The most distinctive residue of this site is a glutamate on a target helix, an acidic group set among aliphatic neighbours and close to three other acids. A binder that settles here must satisfy its charge while also covering the greasy surface around it. The target is a helix-turn-helix protein from Paracoccaceae, a member of a fold family best known for binding DNA.

Target: MIEYLDLTDATFEELCAHFGYTPKGRPVSTKEAASMADVHPMTFEAYRARGEGPRFFQPPGTRRIWYAEVDVLRWLASGSKLNTSEAAA

The starting binder was an antibody Fv, heavy chain followed by light, with each chain numbered sequentially from its own first residue.

Starting design: VH: QVQLLESGGGLVQPGRSLRLSCAASGFLDDILGIHWVRQPPGKGLEWVSGSYLKNGWNVYADSVKGRFTISRDSAKNSLHLQMNSLRVEDTALYYCAKLAPVVYRGGKLALALDIWGQGTMVTVSS VL: AIRMTQSPSSLSASVGDRVTITCRASQSIRSKLNWYQQKPGKAPNLLIYAASTLQSGVPSRFSGSGSGTDFTLTISSLQPEDFATYYCQQHYDSPWTFGGGTKVEIK

Computed backbone of the complex, before any changes:
Amino acid sequence: MIEYLDLTDATFEELCAHFGYTPKGRPVSTKEAASMADVHPMTFEAYRARGEGPRFFQPPGTRRIWYAEVDVLRWLASGSKLNTSEAAA
Amino acid sequence: QVQLLESGGGLVQPGRSLRLSCAASGFLDDILGIHWVRQPPGKGLEWVSGSYLKNGWNVYADSVKGRFTISRDSAKNSLHLQMNSLRVEDTALYYCAKLAPVVYRGGKLALALDIWGQGTMVTVSS
Amino acid sequence: AIRMTQSPSSLSASVGDRVTITCRASQSIRSKLNWYQQKPGKAPNLLIYAASTLQSGVPSRFSGSGSGTDFTLTISSLQPEDFATYYCQQHYDSPWTFGGGTKVEIK
Repeated sequence: MIEYLDLTDATFEELCAHFGYTPKGRPVSTKEAASMADVHPMTFEAYRARGEGPRFFQPPGTRRIWYAEVDVLRWLASGSKLNTSEAAA
Repeated sequence: QVQLLESGGGLVQPGRSLRLSCAASGFLDDILGIHWVRQPPGKGLEWVSGSYLKNGWNVYADSVKGRFTISRDSAKNSLHLQMNSLRVEDTALYYCAKLAPVVYRGGKLALALDIWGQGTMVTVSS
Repeated sequence: AIRMTQSPSSLSASVGDRVTITCRASQSIRSKLNWYQQKPGKAPNLLIYAASTLQSGVPSRFSGSGSGTDFTLTISSLQPEDFATYYCQQHYDSPWTFGGGTKVEIK
């Protein structure tokens, strides 16, 4: 039987270890965030458009979207605490 | 079941280098990480660095950053700590220890150093 | 870095005594705290992880409690083999830090 972990209280280091992620030490682009989630960038952009993706920021006067690494990992971890029955709500 | 053995310690002058090794009795690929912890004679424990073996992520204490480097020798199933520009305050018994993910109340995740080697002594003096 | 303050730095107690060791963090570390035992001339051994969970094989006379900033290790009935130095250690944030240690001497 496969059990899920409750990652709601995981630290950034624990999340990195759990997901096998090496921190870059800087904000990441949409392409990089999509890679962290193992999805196509277009899919990740659709998540953002629906308000379902991680928190993001857009510096004034730019069209660039940036993500904090921890926000991407916490967004991935929030899926692990939501089982299929809860997600169907 | 995993056993760790440190080697490479010795007496060196300040400014010189040493290379420590941590040999594991099991496959390193089955281990989440290896951390280095040191203990100056008669003093407490101090975390030095850690390596997450699946992704090659290495972290260092501020006191050693830029001077110490972790590398992996997969052919010899060992992890190395390259210690450059050694200082008298680096004098200590150096342990390697296995990083374990542990699960506690409610399926929550934590980390611990569950298996330790015996240590290798590094003495830095003129 | 998160400072970990242990007290007392040393103590003497008799076999059968209840011993309490405290560890205080300079900021909240939630429950990301471990306790290690180190006997003279030996490597540390993990006793307790996640503040209160006993490592496999650790006798039930050891217990841990606390969360946030204040943590306690208790030995309910001290035994001769408990002569050792005890360290708390946080893994909430890098760099990982240890407390200064508590040396327990048995009379």

The glutamate is target Glu13. In the starting model, heavy Tyr52 and light Trp96 both hydrogen-bonded to it and packed against it, and heavy Trp57 and Leu111 added further packing. Around it, heavy Lys108 formed a salt bridge with target Asp6, light Arg30 with Asp9, and light Lys32 with Glu14. Heavy Val103 and Leu109 covered target Leu5 and Leu7, while heavy Leu32 packed on Ala17.

All structures and all effects on binding described here were predicted by computer; none was measured. Each round altered the parent sequence, meaning the best design up to that point.

### Round 1: light position 32

The mutation was light p.Lys32Phe, in CDR-L1. The parent lysine hydrogen-bonded to the backbone of target Asp9, formed a salt bridge with Glu14, and packed on Asp9, Thr11 and Glu14. The change was predicted to be severely harmful, and the parent sequence was kept. Phe32 could not be placed reliably in the model. A likely reason is charge: phenylalanine cannot pair with the acids that lysine had engaged.

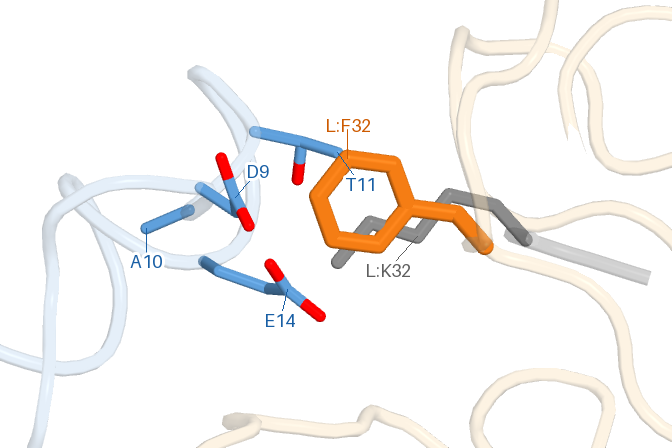
Light p.Lys32Phe near target Asp9, Thr11 and Glu14, with the old side chain gray, the new one orange and target residues blue. The close-ups each come from a single predicted structure, whose polar contacts are dashed; only those that persist from model to model count as bonds in the text.

### Round 2: light position 30

Light p.Arg30Gln, also in CDR-L1, replaced an arginine that packed on target Asp9 and formed a salt bridge with it. Predicted affinity was essentially unchanged, so the parent sequence stayed. Gln30 still packed on Asp9, but without the salt bridge. This particular charge pair probably contributed little overall, perhaps because light Lys32 also engaged Asp9.

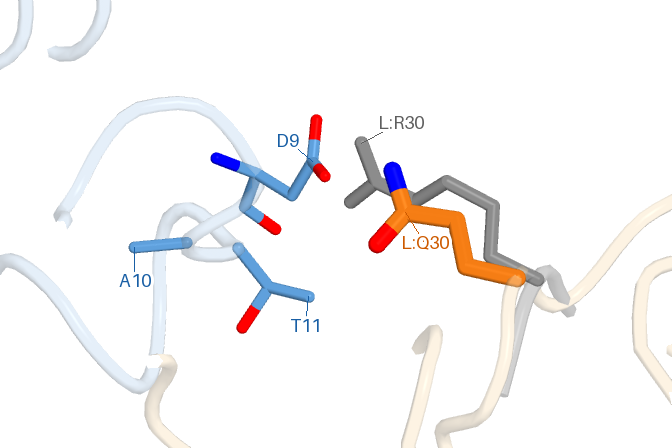
Light p.Arg30Gln beside target Asp9, Ala10 and Thr11.

### Round 3: light position 94

The mutation was light p.Ser94Tyr, in CDR-L3. The serine made only marginal contact with target Glu13. The tyrosine variant scored below the parent sequence, which was retained. The model gave no dependable position for Tyr94, so its contacts are unknown. Its much greater bulk may have been hard to accommodate beside Glu13.

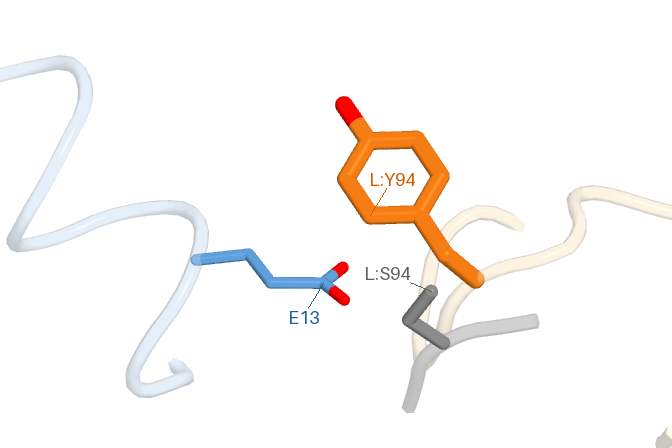
Light p.Ser94Tyr close to target Glu13.

### Round 4: heavy position 57

Heavy p.Trp57Thr altered CDR-H2, where the tryptophan packed across target Glu13, Cys16, Thr22 and Pro23. The mutation was predicted to destabilize the complex, and the parent sequence was left in place. Thr57 had no trustworthy placement in the model. The small side chain probably could not replace the broad aromatic surface that had covered four target residues.

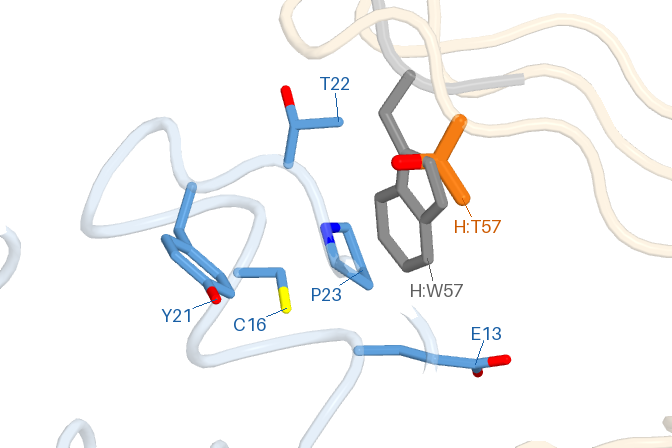
Heavy p.Trp57Thr facing target Glu13, Cys16, Thr22 and Pro23.

### Round 5: light position 94 again

Light p.Ser94Asn returned to the CDR-L3 serine at the edge of target Glu13. Predicted binding was neither clearly stronger nor weaker, and the parent sequence was not replaced. Asn94 grazed Glu13 much as the serine had, while heavy Asn55 gained packing on target Tyr21. Asparagine is polar, uncharged and fairly small, which may be why it was tolerated here.

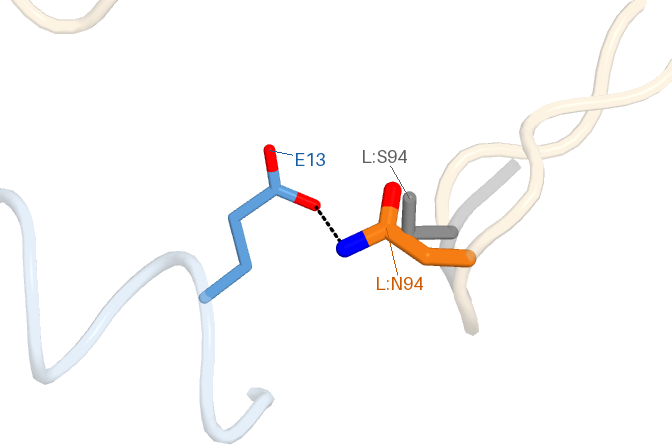
Light p.Ser94Asn next to target Glu13.

### Round 6: heavy positions 52 and 57

Two CDR-H2 mutations came together: heavy p.Tyr52Lys + p.Trp57Tyr. The parent Tyr52 hydrogen-bonded to target Glu13 and packed on Glu13 and Ala17; Trp57 packed on Glu13, Cys16, Thr22 and Pro23. The pair was predicted to be harmful, so the parent sequence went forward unchanged. Neither new side chain was modelled with confidence. Aromatic surface was reduced at both positions, a plausible cause, but the two effects cannot be separated.

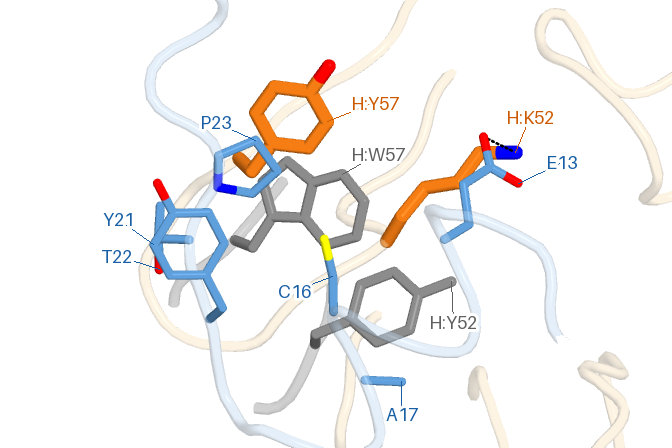
Heavy p.Tyr52Lys + p.Trp57Tyr around target Glu13, Cys16, Ala17, Thr22 and Pro23.

### Round 7: heavy position 52 and light position 92

Heavy p.Tyr52Lys + light p.Tyr92Glu combined a CDR-H2 mutation with one in CDR-L3. Heavy Tyr52 held target Glu13 through a hydrogen bond and packing, and also packed on Ala17; light Tyr92 packed on Thr11. Predicted affinity decreased sharply, and the parent sequence survived the round. Both replacements lacked a reliable position. The pair removed two aromatic rings and put a negative charge into an acidic region, which probably hurt, though the share owed to each mutation is unknown.

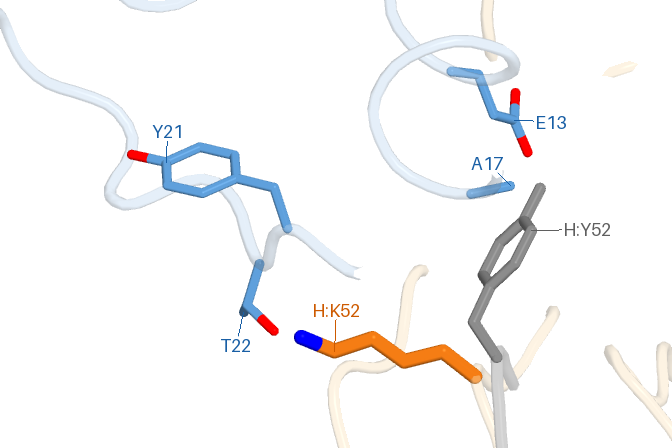
Heavy p.Tyr52Lys, with the variant laid onto the earlier design's pose, near target Glu13 and Ala17.

### Round 8: heavy position 52 alone

Heavy p.Tyr52Asp changed the same CDR-H2 tyrosine by itself, again at the residue that hydrogen-bonded to target Glu13 and packed on Glu13 and Ala17. It scored far below the parent sequence in the predictions and was not carried forward. No confident contacts could be assigned to Asp52. The aspartate offers no aromatic surface and would bring a second negative charge towards Glu13, so repulsion is a reasonable inference.

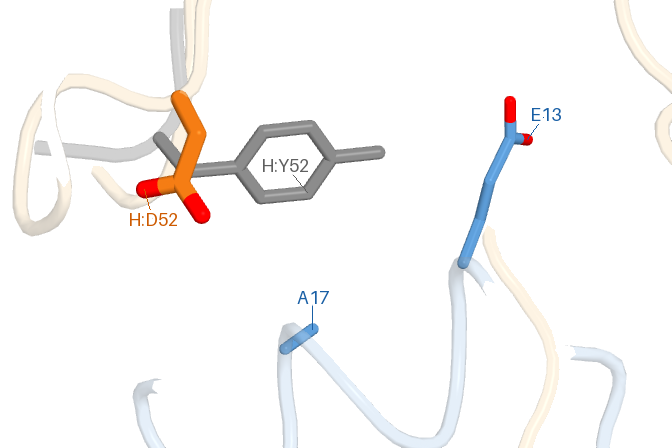
Heavy p.Tyr52Asp opposite target Glu13 and Ala17.

### Round 9: heavy position 109 and light position 30

The mutations were heavy p.Leu109Ile, in CDR-H3, and light p.Arg30Ser, in CDR-L1. Leu109 packed on target Leu7 and Glu14; Arg30 packed on Asp9 and formed a salt bridge with it. Together they were predicted to be harmless but no improvement, and the parent sequence remained. Ile109 packed on Leu7, Ala10 and Glu14, while Ser30 hydrogen-bonded to Asp9. Both sites kept contacts suited to their surroundings, but the round cannot show whether one change offset the other.

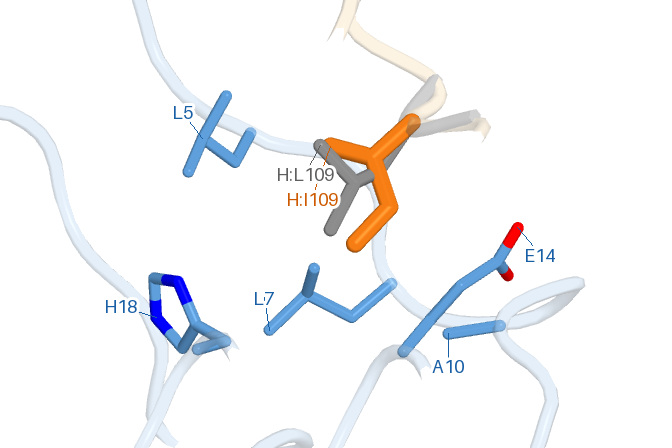
Heavy p.Leu109Ile among target Leu7, Ala10 and Glu14.

### Round 10: light position 94, with charge

Light p.Ser94Glu put an acidic side chain at the CDR-L3 position that lightly touched target Glu13. Predicted binding was weaker, and the parent sequence was kept. Glu94 was not confidently placed. Repulsion between like charges is the simplest explanation, since the uncharged asparagine had been tolerated at this position.

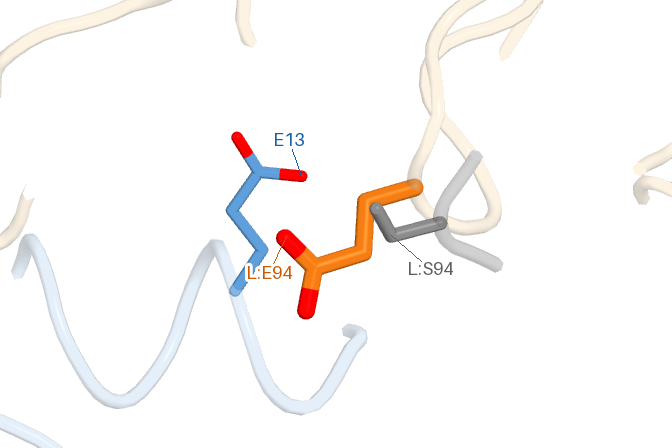
Light p.Ser94Glu near target Glu13.

### Round 11: heavy position 101 and light position 32

Heavy p.Pro101Arg + light p.Lys32Arg joined a CDR-H3 mutation to one in CDR-L1. Pro101 had no steady contact with the target. Lys32 hydrogen-bonded to the backbone of target Asp9, packed on Asp9, Thr11 and Glu14, and formed a salt bridge with Glu14. The pair was predicted to stabilize the complex, and it became the new parent sequence. Heavy Arg101 made slight contact with target Leu5 and His18. Light Arg32 kept the backbone hydrogen bond and the packing on Thr11, and formed salt bridges with both Asp9 and Glu14. Heavy Lys108 lost its packing on Asp6. The added charge pairing at light position 32 may have helped, but the gain belongs to the pair.

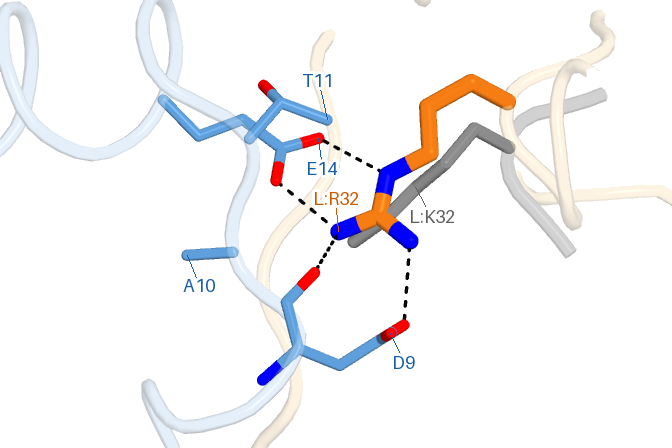
Light p.Lys32Arg beside target Asp9, Thr11 and Glu14.

### Round 12: heavy position 109 alone

Heavy p.Leu109Ile was tried on the new parent sequence, this time without a change at light position 30. In this model, the CDR-H3 leucine packed on target Leu7 and His18. The mutation was predicted to be helpful, and it was carried forward. Ile109 packed on Leu5, Leu7, Ala10 and Glu14, and heavy Lys108 regained packing on Asp6. Leucine and isoleucine are equally greasy and equal in size, so the broader contact probably reflects the different branching of the side chain.

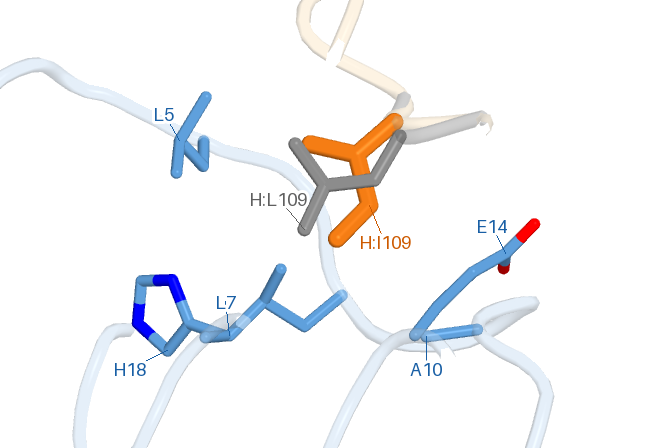
Heavy p.Leu109Ile against target Leu5, Leu7, Ala10 and Glu14.

### Round 13: heavy position 103

Heavy p.Val103Thr affected a CDR-H3 valine that packed on target Leu5. The variant scored level with the parent sequence in the predictions and did not replace it. Thr103 made only faint contact with Leu5. The two side chains are similar in size, and the small loss of greasy surface apparently mattered little here.

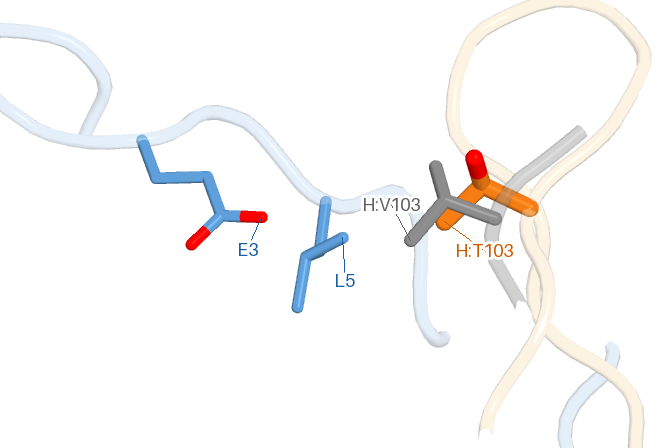
Heavy p.Val103Thr near target Leu5.

### Round 14: heavy position 108

Heavy p.Lys108Arg exchanged one positively charged CDR-H3 residue for another. The lysine packed on target Asp6 and formed a salt bridge with it. No meaningful change in affinity was predicted, so the parent sequence stood. Arg108 made light contact with Asp6 and Asp9, without a clear salt bridge. Retaining a positive charge near these acids may explain the tolerance.

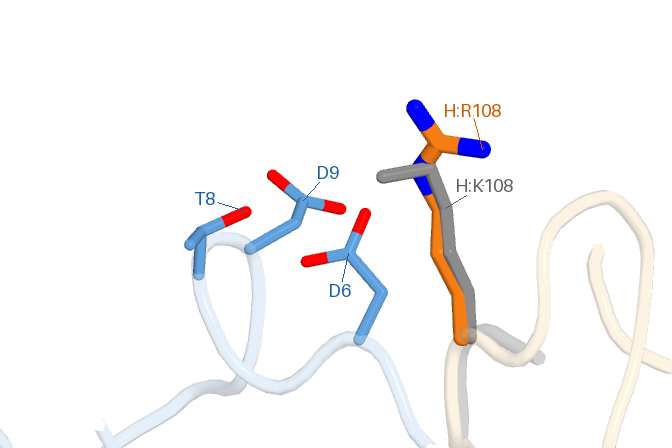
Heavy p.Lys108Arg close to target Asp6 and Asp9.

### Round 15: light position 32 once more

Light p.Arg32Gly removed the whole side chain of the CDR-L1 arginine. That residue hydrogen-bonded to the backbone of target Asp9, formed salt bridges with Asp9 and Glu14, and packed on Thr11. The mutation was predicted to be strongly destabilizing, and the parent sequence was retained. Gly32 had no dependable placement. Glycine has neither the charge nor the reach to replace those contacts, the likeliest reason for the loss.

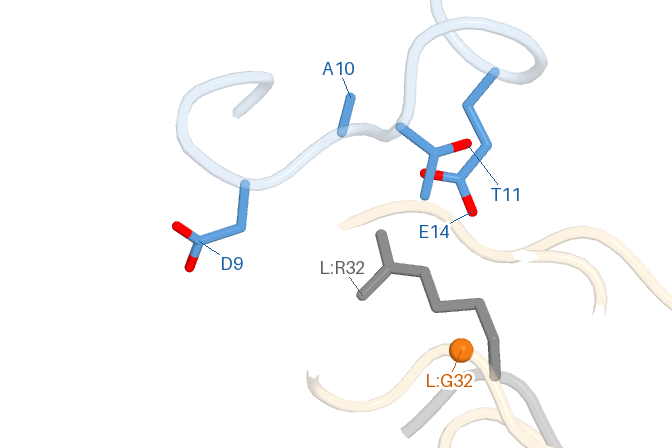
Light p.Arg32Gly at target Asp9, Thr11 and Glu14.

### Round 16: light position 31

Light p.Ser31Asn lay in CDR-L1, between two arginines that engaged target Asp9. The serine itself had no steady contact with the target. Predicted affinity increased, and the mutation entered the parent sequence. Asn31 made no steady contact either, so the modelled interface does not explain the gain.

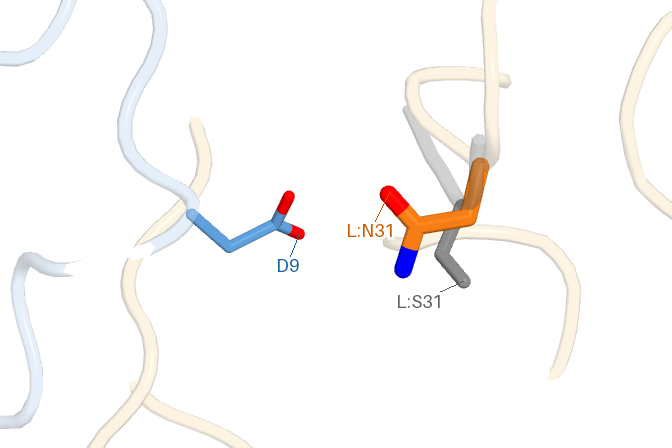
Light p.Ser31Asn, with target Asp9 nearby.

### Round 17: heavy position 111

Heavy p.Leu111Gly removed a CDR-H3 leucine that packed on target Glu13 and Glu14. The mutation was predicted to be very harmful, and the parent sequence was kept. Gly111 had no steady target contact, and the modelled pose shifted. Heavy Asn55 lost its side-chain hydrogen bonds to Thr22 and to the backbone of Gly20, though its own backbone now bonded to Thr22. Heavy Arg101 lost its hydrogen bond to His18, while light Ser94 gained one to Glu13. Losing the leucine's bulk probably removed packing that helped hold the pose.

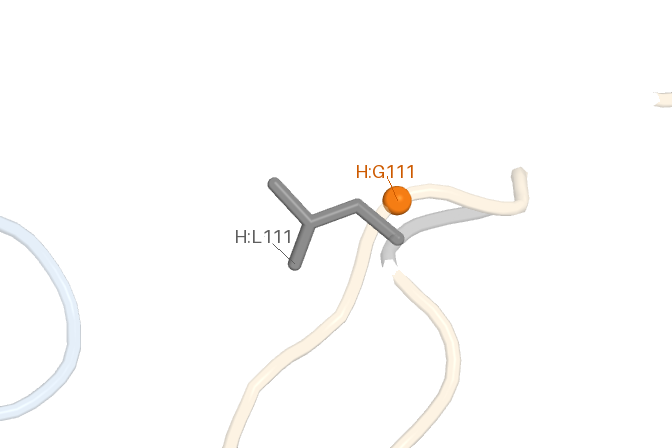
Heavy p.Leu111Gly, with the old binder laid onto the new pose and no target residue close enough to be drawn.

### The final design

The best design was the parent sequence that emerged from round 16. It carried heavy p.Pro101Arg + p.Leu109Ile and light p.Ser31Asn + p.Lys32Arg. Its predicted affinity was far above that of the starting design, with moderate confidence in the modelled interface. Whether it binds in reality is unknown.

Final design: VH: QVQLLESGGGLVQPGRSLRLSCAASGFLDDILGIHWVRQPPGKGLEWVSGSYLKNGWNVYADSVKGRFTISRDSAKNSLHLQMNSLRVEDTALYYCAKLARVVYRGGKIALALDIWGQGTMVTVSS VL: AIRMTQSPSSLSASVGDRVTITCRASQSIRNRLNWYQQKPGKAPNLLIYAASTLQSGVPSRFSGSGSGTDFTLTISSLQPEDFATYYCQQHYDSPWTFGGGTKVEIK

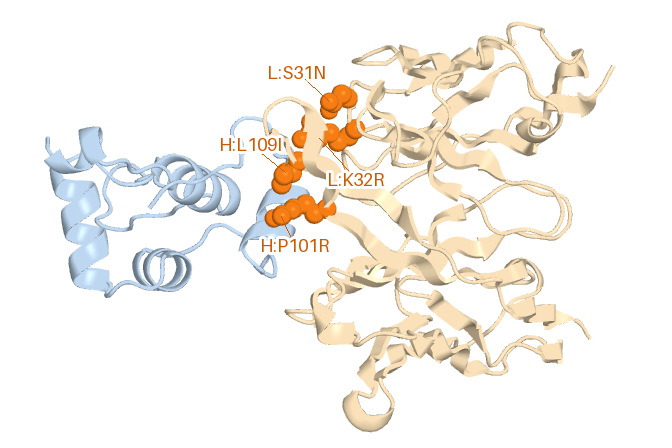
The whole final complex, with the target pale blue, the binder pale orange and the side chains that differ from the start shown as orange spheres.

### What this target asks of a binder

The predictions favored a long, positively charged side chain at light position 32, facing target Asp9 and Glu14. Phenylalanine and glycine both failed badly there in the modelling; arginine was favored over lysine only in company with heavy p.Pro101Arg. Light position 30 was more forgiving: glutamine was neutral alone, and serine was neutral alongside heavy p.Leu109Ile.

Around target Glu13, the predictions favored keeping heavy Tyr52 and Trp57. Aspartate at 52 and threonine at 57 were each harmful alone, while lysine at 52 and tyrosine at 57 were tested only in losing combinations. Light position 94 was best left small and uncharged, since serine and asparagine were comparable but tyrosine and glutamate were worse.

In CDR-H3, the modelling favored leucine over glycine at 111 and greasy, branched packing at 109, where isoleucine gained only on the later parent sequence. Positions 103 and 108 accepted close substitutes. The benefit of light Asn31 remains unexplained. Above all, the predictions advise against adding negative charge beside this acidic site or stripping away the large side chains that cover it.